User: The target is a NUDIX hydrolase from Mycobacteroides: MSFSVGVAGIVINETDVLIIQRADSGTWESSGGVLEHGETFVEGVRREVLEETGVIVDVHELAVCYLNTSKHVVALAFRCTPQSGTPRPGAESLAVQWVPVAEAVARLNPVFAIRVSDALRPSGQPAVCHHDGVTLIDCRPQGR

The starting binder is a nanobody: EVQLVESGGGLVQAGGSLRLSCVASGIISNLELAAWYRQPPGNERDWVATIYRTEIAYADSVKGRFTVSRDNAKNTLYLQMNSLEPEDTATYYCWDVNRNIWGQGTLVTVSS

Modelled complex:
């Protein structure tokens, strides 16, 4: 049994965040996908965001690390800012939108809304969180 | 341990007003990214409003009637509810999104 590594880009422009509607589930999430062999994390995040949204990003610090204990996935979410490109859906996304952070909280389920919150924090310790695919088990640091 | 406590709920006639408070205990010095949700009887929890710094977003059903404000010195989030309707009857919860902490809720009942 092996773990897969996913990467995600939380793309923030001032108080707006870039979200995608997934083609396979119809749910709204941040951009991300499976890290390919031979890529650094930065390369994977830039590629996934570009493929799914058409936006080229600058990749900054790690905001949060998630372990999905049921699917054996380690997901790394990075704070990003837009560099260039016009948002458009890719092959795996139905829609791509800039939305205000306050509105994004409403569209994303609580597990994913926390990823946006972590990416918005000033510099500090990245969060480490565990979930089973359905329920958030815990996050550290607690009360951050 | 950090906790959120909502208060201010009660029975009010349609057209009336209530002001809810959410007080954070512990070391919380601000509620930078926080939200109000509500759960009508027998239904799922619905989003009401979110505040991030000075940015506020509202659900369409409450726009123009509800106002969110924050007092960082008191670690308190407020929800001013005006022109209340029976459909606003619900248990209201506040959520500290950064810490993923929910309050226990305060009941608002709007009679016709």
């Amino acid at each position: 049994m092996s773990f897969s590594v996913g990467v995600a880009g939380i793309v923030i422009n001032e108080t707006d965040v870039l979200i995608i509607q997934r083609a396979d589930s119809g749910t709204w999430e941040s951009s991300g996908g499976v890290l390919e062999h031979g890529e650094t994390f930065v390369e994977g995040v830039r590629r996934e965001v570009l493929e799914e949204t058409g936006v080229i990003v600058d990749v900054h610090e790690l905001a949060v690390c998630y372990l999905n204990t049921s699917k054996h996935v380690v997901a790394l979410a990075f704070r990003c800012t837009p560099q260039s490109g016009t948002p458009r859906p890719g092959a795996e996304s139905l829609a791509v939108q800039w939305v205000p952070v306050a509105e994004a909280v409403a569209r994303l389920n609580p597990v994913f809304a926390i990823r946006v919150s972590d990416a918005l924090r000033p510099s500090g310790q990245p969060a480490v969180c565990h979930h089973d695919g359905v329920t958030l088990i815990d996050c550290r640091p607690q009360g951050r | 341990e950090v906790q959120l406590v909502e208060s201010g709920g009660g029975l009010v006639q349609a057209g009336g007003s209530l002001r809810l408070s959410c007080v954070a205990s512990g070391i919380i010095s601000n509620l930078e990214l926080a939200a109000w949700y509500r759960q009508p009887p027998g239904n799922e929890r619905d989003w009401v409003a979110t505040i991030y710094r000075t940015e506020i977003a509202y659900a369409d059903s409450v726009k123009g009637r509800f106002t969110v404000s924050r007092d960082n010195a008191k670690n308190t989030l407020y929800l001013q509810m005006n022109s209340l309707e029976p459909e606003d009857t619900a248990t209201y919860y506040c959520w500290d999104v950064n810490r993923n902490i929910w309050g226990q809720g305060t009941l608002v009942t709007v009679s016709s």

Where do they meet?

Reply: Mainly on a helical, largely nonpolar stretch of the target from Val101 to Leu120, with Thr15 and Asp16 alongside. Numbering runs sequentially along each chain, without an antibody scheme. All structures and binding effects here are computed, not measured.

User: In the binder's CDR3, Arg99 rests against the target's Gly143 and Arg144. Could you help me understand how R99T affects recognition?

Reply: Predicted recognition improves, making this the running best. Thr99 has no steady contact with the target, so the gain may come from removing a positive charge beside Arg144.

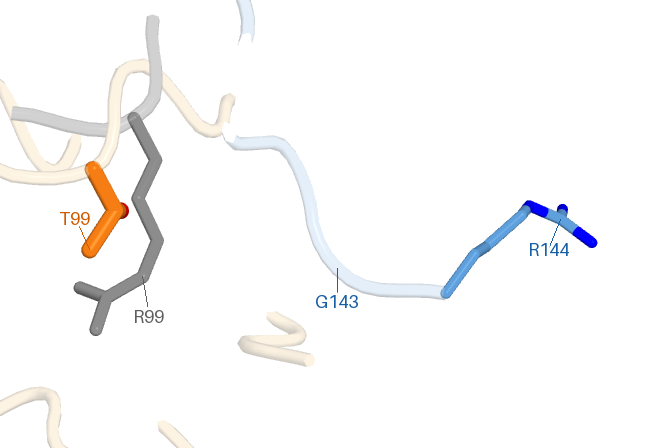
R99T near the target's Gly143 and Arg144, with the old side chain gray, the new one orange and target residues blue. The close-ups each come from a single predicted structure, whose polar contacts are dashed; some don't hold up in repeat predictions, and the text doesn't count them.

User: The binder's Thr50, in CDR2, touches Ala102 and Val105, while its Asn100, in CDR3, touches Ile114. Suppose T50W and N100Q were present. Would it be a poorer binder?

Reply: Yes, a far poorer one is predicted, and both are dropped. No reliable pose emerges. Tryptophan may be too bulky here, but this round cannot separate the substitutions.

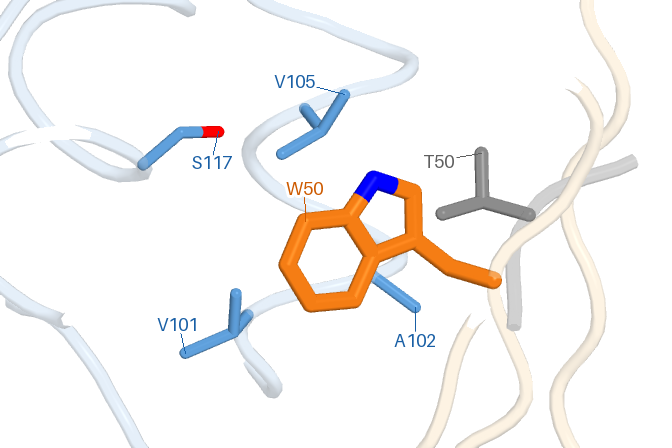
T50W with the target's Val101, Ala102, Val105 and Ser117.

User: Val97 in CDR3 hydrogen-bonds through its backbone to the target's Ser117. True or false: V97L would boost affinity.

Reply: True, predicted affinity rises sharply, and V97L joins the running best. Leu97 keeps that bond and reaches the target's Val105, Ala113 and Ile114, although the binder's Leu33 loses Val105. The longer side chain probably fills nonpolar space that valine leaves open.

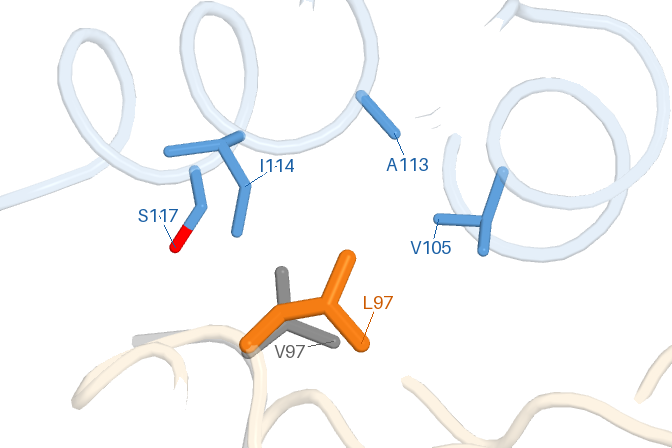
V97L with the target's Val105, Ala113, Ile114 and Ser117.

User: Leu33 in CDR1 touches the target's Val101 and Ser117. Glu55 in CDR2 lies against Pro100 and Ala102, close to Asp16. How would you characterise the impact of L33F with E55Q on the bound state?

Reply: The modelled bound state is stabilised, and both are carried forward. Phe33 adds the target's Val105 and Leu120, though the binder's Leu97 loses Ile114. Gln55 keeps Pro100 and hydrogen-bonds to Thr15 and the backbones of Thr15, Val101 and Ala102. Fuller packing and relief of the repulsion from Asp16 could each contribute.

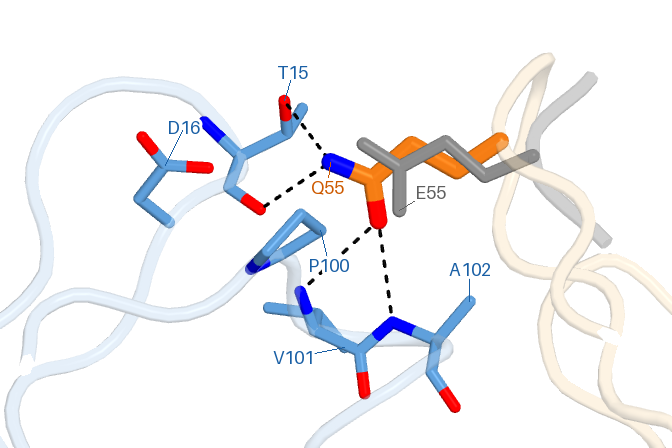
E55Q with the target's Thr15, Asp16, Pro100, Val101 and Ala102.

User: Tyr52 in CDR2 sits against the target's Thr15, Val101 and Leu120. What does Y52K do to recognition?

Reply: Predicted recognition suffers badly, so Tyr52 stays. The variant has no dependable pose. A flexible, charged chain is probably a poor replacement for a ring on this mostly nonpolar patch.

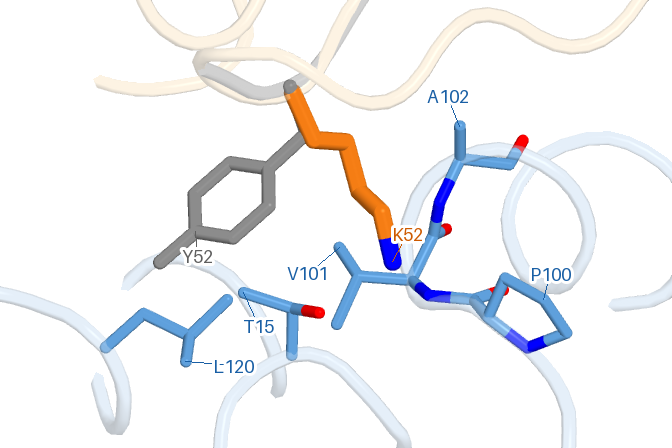
Y52K laid onto the earlier design's pose, near the target's Thr15, Val101 and Leu120.

User: Ala57 in CDR2 now touches the target's Ala102 and Glu103. With A57H, would the nanobody bind more poorly?

Reply: Yes, much more poorly in the prediction, so alanine remains. The binder cannot be placed with confidence, perhaps because a rigid ring crowds the helix.

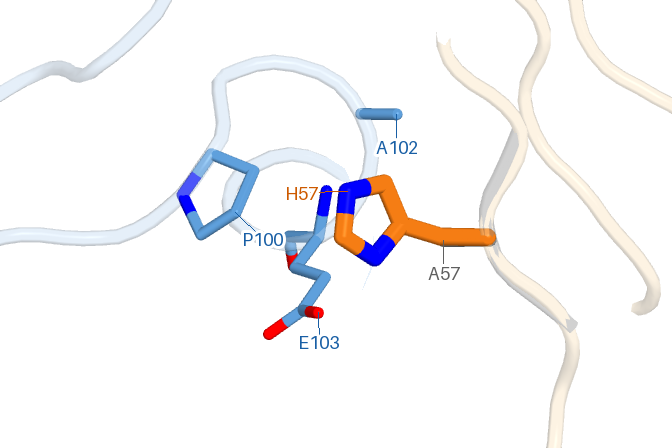
A57H laid onto the earlier design's pose, near the target's Pro100, Ala102 and Glu103.

User: The binder's Gln55 bonds to Thr15, Val101 and Ala102, and its Leu97 touches Val105 and bonds to Ser117. True or false: restoring the original residues with Q55E and L97V would raise affinity.

Reply: False; computed affinity falls steeply, and the running best stands. Glu55 keeps its bonds to the Val101 and Ala102 backbones but loses Thr15. Val97 only grazes Ala113 and Ser117, while the binder's Asn100 picks up Leu136. Lost packing and the returning negative charge may both matter.

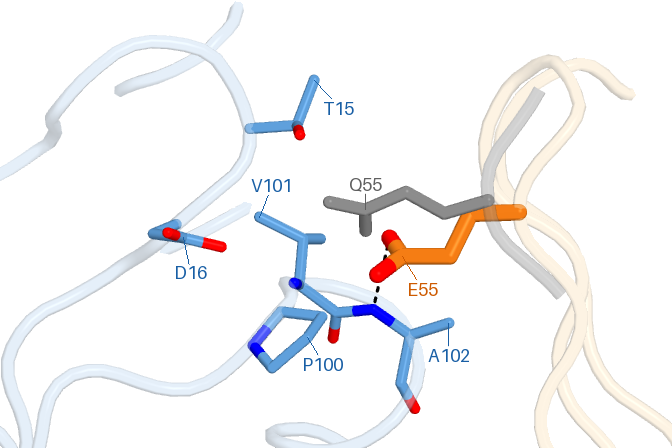
Q55E with the target's Thr15, Asp16, Pro100, Val101 and Ala102.

User: Take the binder's Gln55 again, with its hydrogen bonds, and Ala57, against Ala102 and Glu103. How would Q55L with A57P affect the bound state?

Reply: It is predicted to be strongly destabilised, and neither is kept. No convincing pose is found. Leucine's side chain cannot hydrogen-bond and proline constrains the backbone, so either could be responsible.

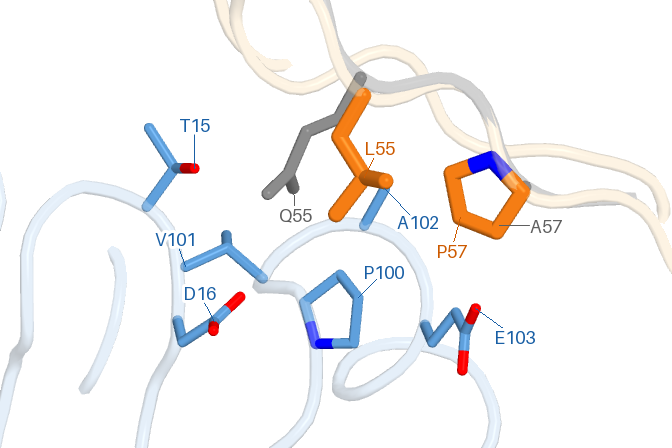
Q55L and A57P laid onto the earlier design's pose, near the target's Thr15, Pro100, Ala102 and Glu103.

User: Back to Tyr52, on the target's Thr15, Val101 and Leu120. I wonder how Y52N changes recognition.

Reply: Modelled recognition suffers greatly, and tyrosine is retained. The pose is again uncertain. Asparagine is neutral, which suggests that lysine's charge is not the whole problem and the ring's broad surface matters.

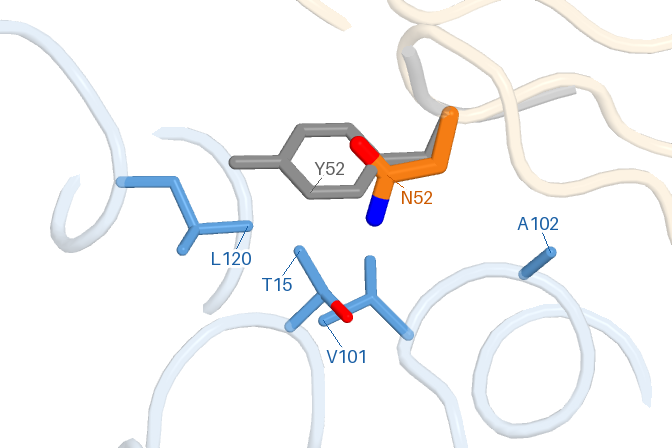
Y52N laid onto the earlier design's pose, near the target's Thr15, Val101 and Leu120.

User: Suppose Y52L replaced the tyrosine on that same patch. Would we have a poorer binder?

Reply: Yes, a far poorer one is expected, so it is set aside. Leucine gives no trustworthy pose either. Being hydrophobic seems insufficient, and the position probably needs tyrosine's size or flat shape.

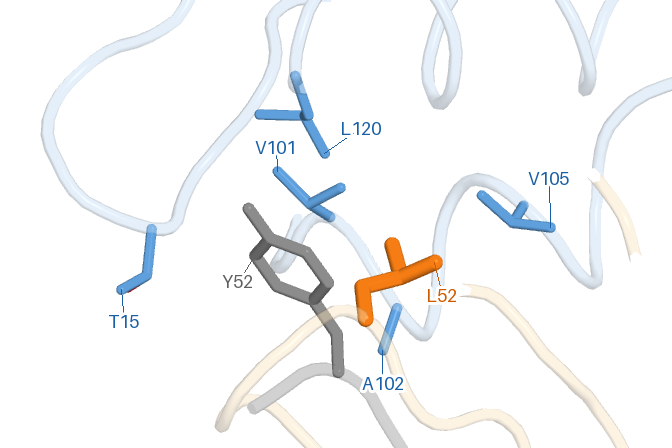
Y52L with the target's Thr15, Val101, Ala102, Val105 and Leu120.

User: The binder's Gln55 makes its hydrogen bonds near the target's Asp16. True or false: Q55R would strengthen binding.

Reply: False; predicted affinity drops heavily, and Gln55 stays. No pose is well supported. Arginine might seem a partner for Asp16, but it is probably too long for glutamine's bonding geometry, and its side chain cannot accept hydrogen bonds.

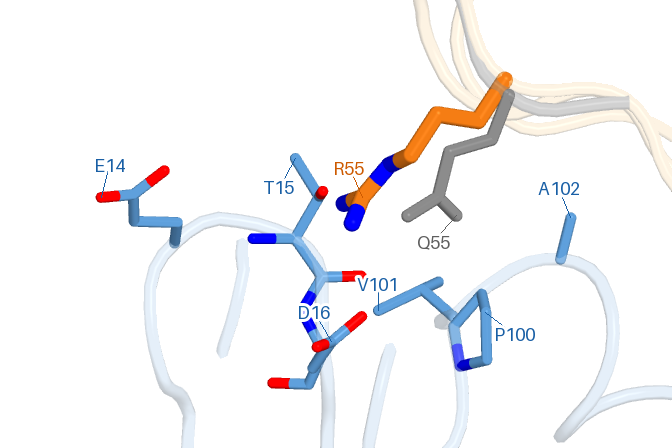
Q55R laid onto the earlier design's pose, near the target's Glu14, Thr15, Asp16 and Ala102.

User: The binder's Thr50 touches Ala102 and Val105, and its Tyr52 covers Thr15, Val101 and Leu120. What is the impact of T50V with Y52L on the bound state?

Reply: The computed bound state is greatly destabilised, and the pair is discarded. The pose is unresolved, as with Y52L alone, so we learn only that valine at position 50 does not compensate.

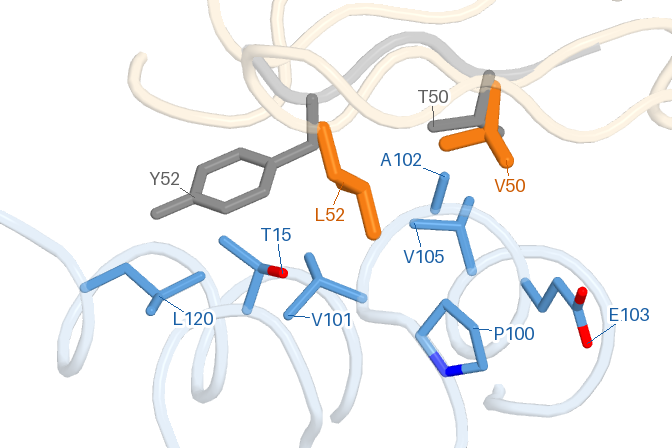
T50V and Y52L laid onto the earlier design's pose, near the target's Val101, Ala102, Val105 and Leu120.

User: Thr54 in CDR2 has no steady contact with the target. How does T54E affect recognition?

Reply: Predicted recognition looks essentially the same, and the running best keeps threonine. Glu54 makes no lasting contact either, so its charge probably sits in solvent.

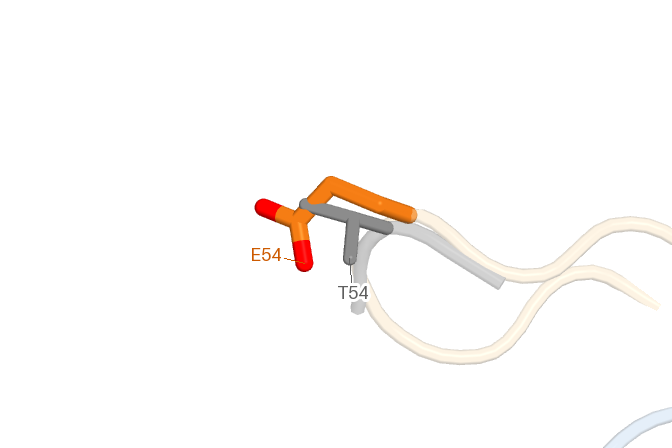
T54E, with no target residue close enough to be drawn.

User: Leu97 touches the target's Val105, and its backbone bonds to Ser117. Would L97H make the nanobody a poorer binder?

Reply: Yes, far poorer by prediction, so leucine stays. His97 hydrogen-bonds to Ser117 and, through backbone, to Arg121, and the binder's Arg53 and Asn98 gain Thr15 and Pro122. However, its Thr50 loses Val105, and its Trp95 loses Pro110 and Ile114. The polar ring appears to shift the binder at the expense of nonpolar packing.

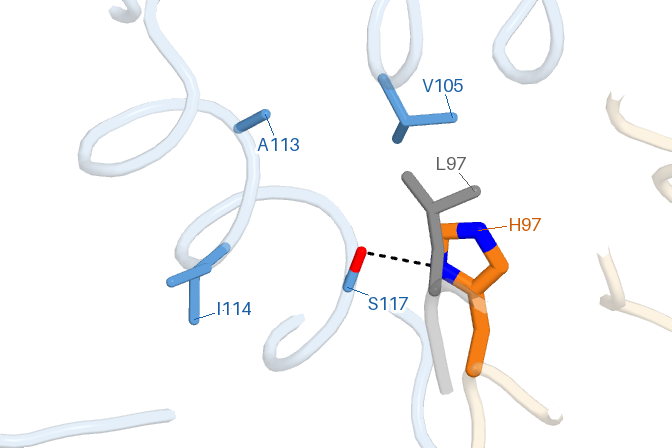
L97H with the target's Val105, Ala113, Ile114 and Ser117.

User: The binder's Asn100 leans on the target's Ile114. True or false: N100S would increase affinity.

Reply: False; predicted affinity stays about level, and Asn100 is kept. Serine also touches Ile114, suggesting that either small polar residue can supply this contact.

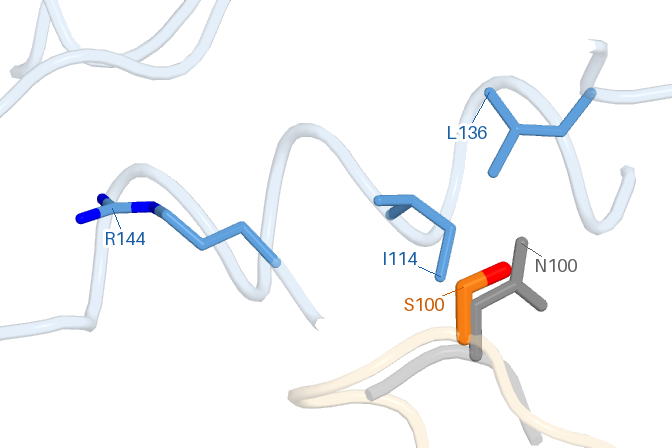
N100S with the target's Ile114, Leu136 and Arg144.

User: Phe33 lies against the target's Val101, Val105, Ser117 and Leu120. How would you characterise the effect of F33Y on the bound state?

Reply: The modelled bound state is destabilised, so phenylalanine remains. Tyr33 keeps those contacts and hydrogen-bonds to the Val101 backbone, while the binder's Tyr37 gains Val105. The contacts do not explain the loss, though burying a hydroxyl may cost more than its bond repays.

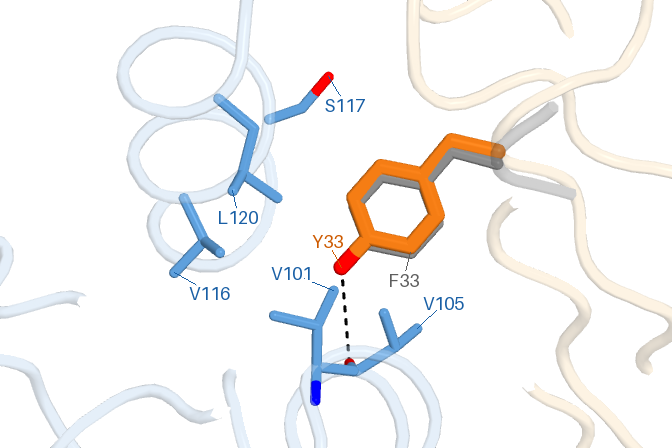
F33Y with the target's Val101, Val105, Ser117 and Leu120.

User: The binder's Phe33 and Leu97 both touch Val105 and Ser117. What happens to recognition with F33Y and L97K together?

Reply: It is predicted to suffer severely, and neither is adopted. No credible pose emerges. F33Y alone does less harm, so lysine probably adds to the damage by bringing charge into a nonpolar space.

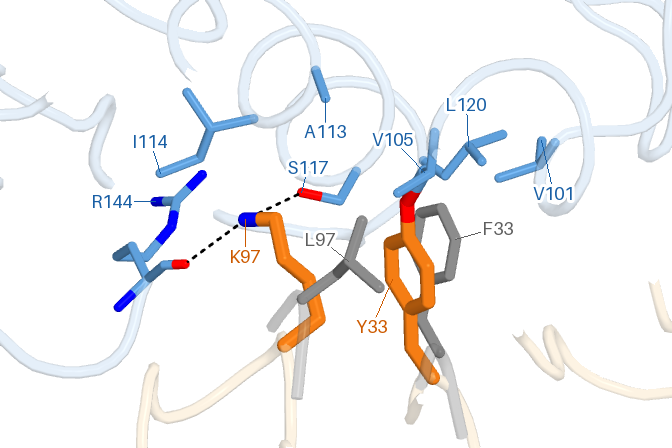
F33Y and L97K with the target's Val101, Val105, Ile114, Ser117 and Leu120.

User: The binder's Ala57 touches Ala102 and Glu103. Its Asn98, in CDR3, hydrogen-bonds to Ser117 and, through backbone, to Arg121. Suppose A57M and N98P were present. Would binding be poorer?

Reply: Yes, poorer binding is predicted, and the running best is unchanged. Met57 keeps alanine's contacts, whereas Pro98 loses the hydrogen bonds and only brushes the target's Ser117 and Arg144. Those lost bonds are a plausible cause, but neither substitution is tested alone.

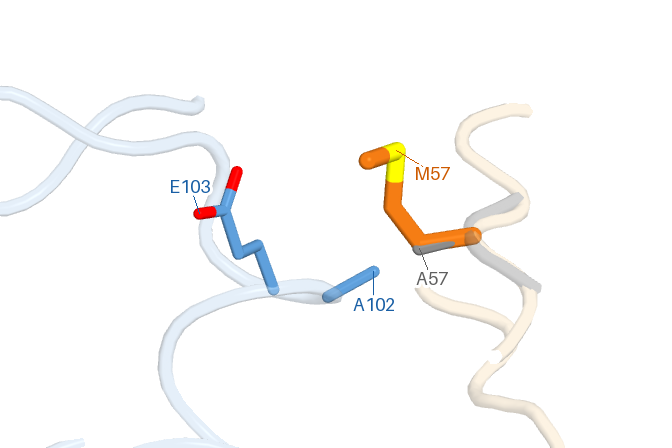
A57M with the target's Ala102 and Glu103.

User: Which design comes out best overall?

Reply: The one carrying L33F, E55Q, V97L and R99T. It has a confidently modelled interface and is predicted to bind far better than the start.

Its sequence is: EVQLVESGGGLVQAGGSLRLSCVASGIISNLEFAAWYRQPPGNERDWVATIYRTQIAYADSVKGRFTVSRDNAKNTLYLQMNSLEPEDTATYYCWDLNTNIWGQGTLVTVSS

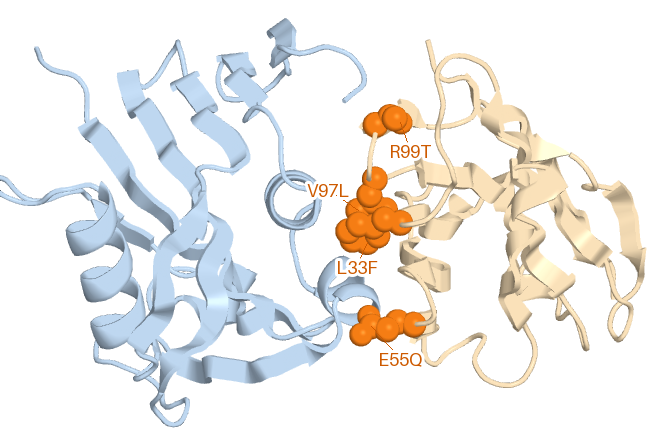
The whole final complex, with the target pale blue, the binder pale orange and side chains that differ from the start as orange spheres.

User: So what does this target want from a binder?

Reply: The predictions favor nonpolar packing over the target's Val101, Val105 and Leu120, supplied by the binder's Phe33, Tyr52 and Leu97. Its Trp47 covers Ala106, and its Trp95 covers Pro110 and Ile114, though neither is varied. Around that core, they favor neutral hydrogen-bonding residues: Gln55 by the target's Thr15, and Asn98 by Ser117. Small residues at binder positions 50 and 57 suit the helix around Ala102, although the evidence at 50 comes only from paired substitutions. Positions 54 and 100 look more tolerant.

They argue against removing the ring at 52, adding a hydroxyl at 33, or placing histidine at 57, polar or charged residues at 97, charge at 55, or arginine at 99. An extra hydrogen bond is not by itself a sign of better predicted binding here.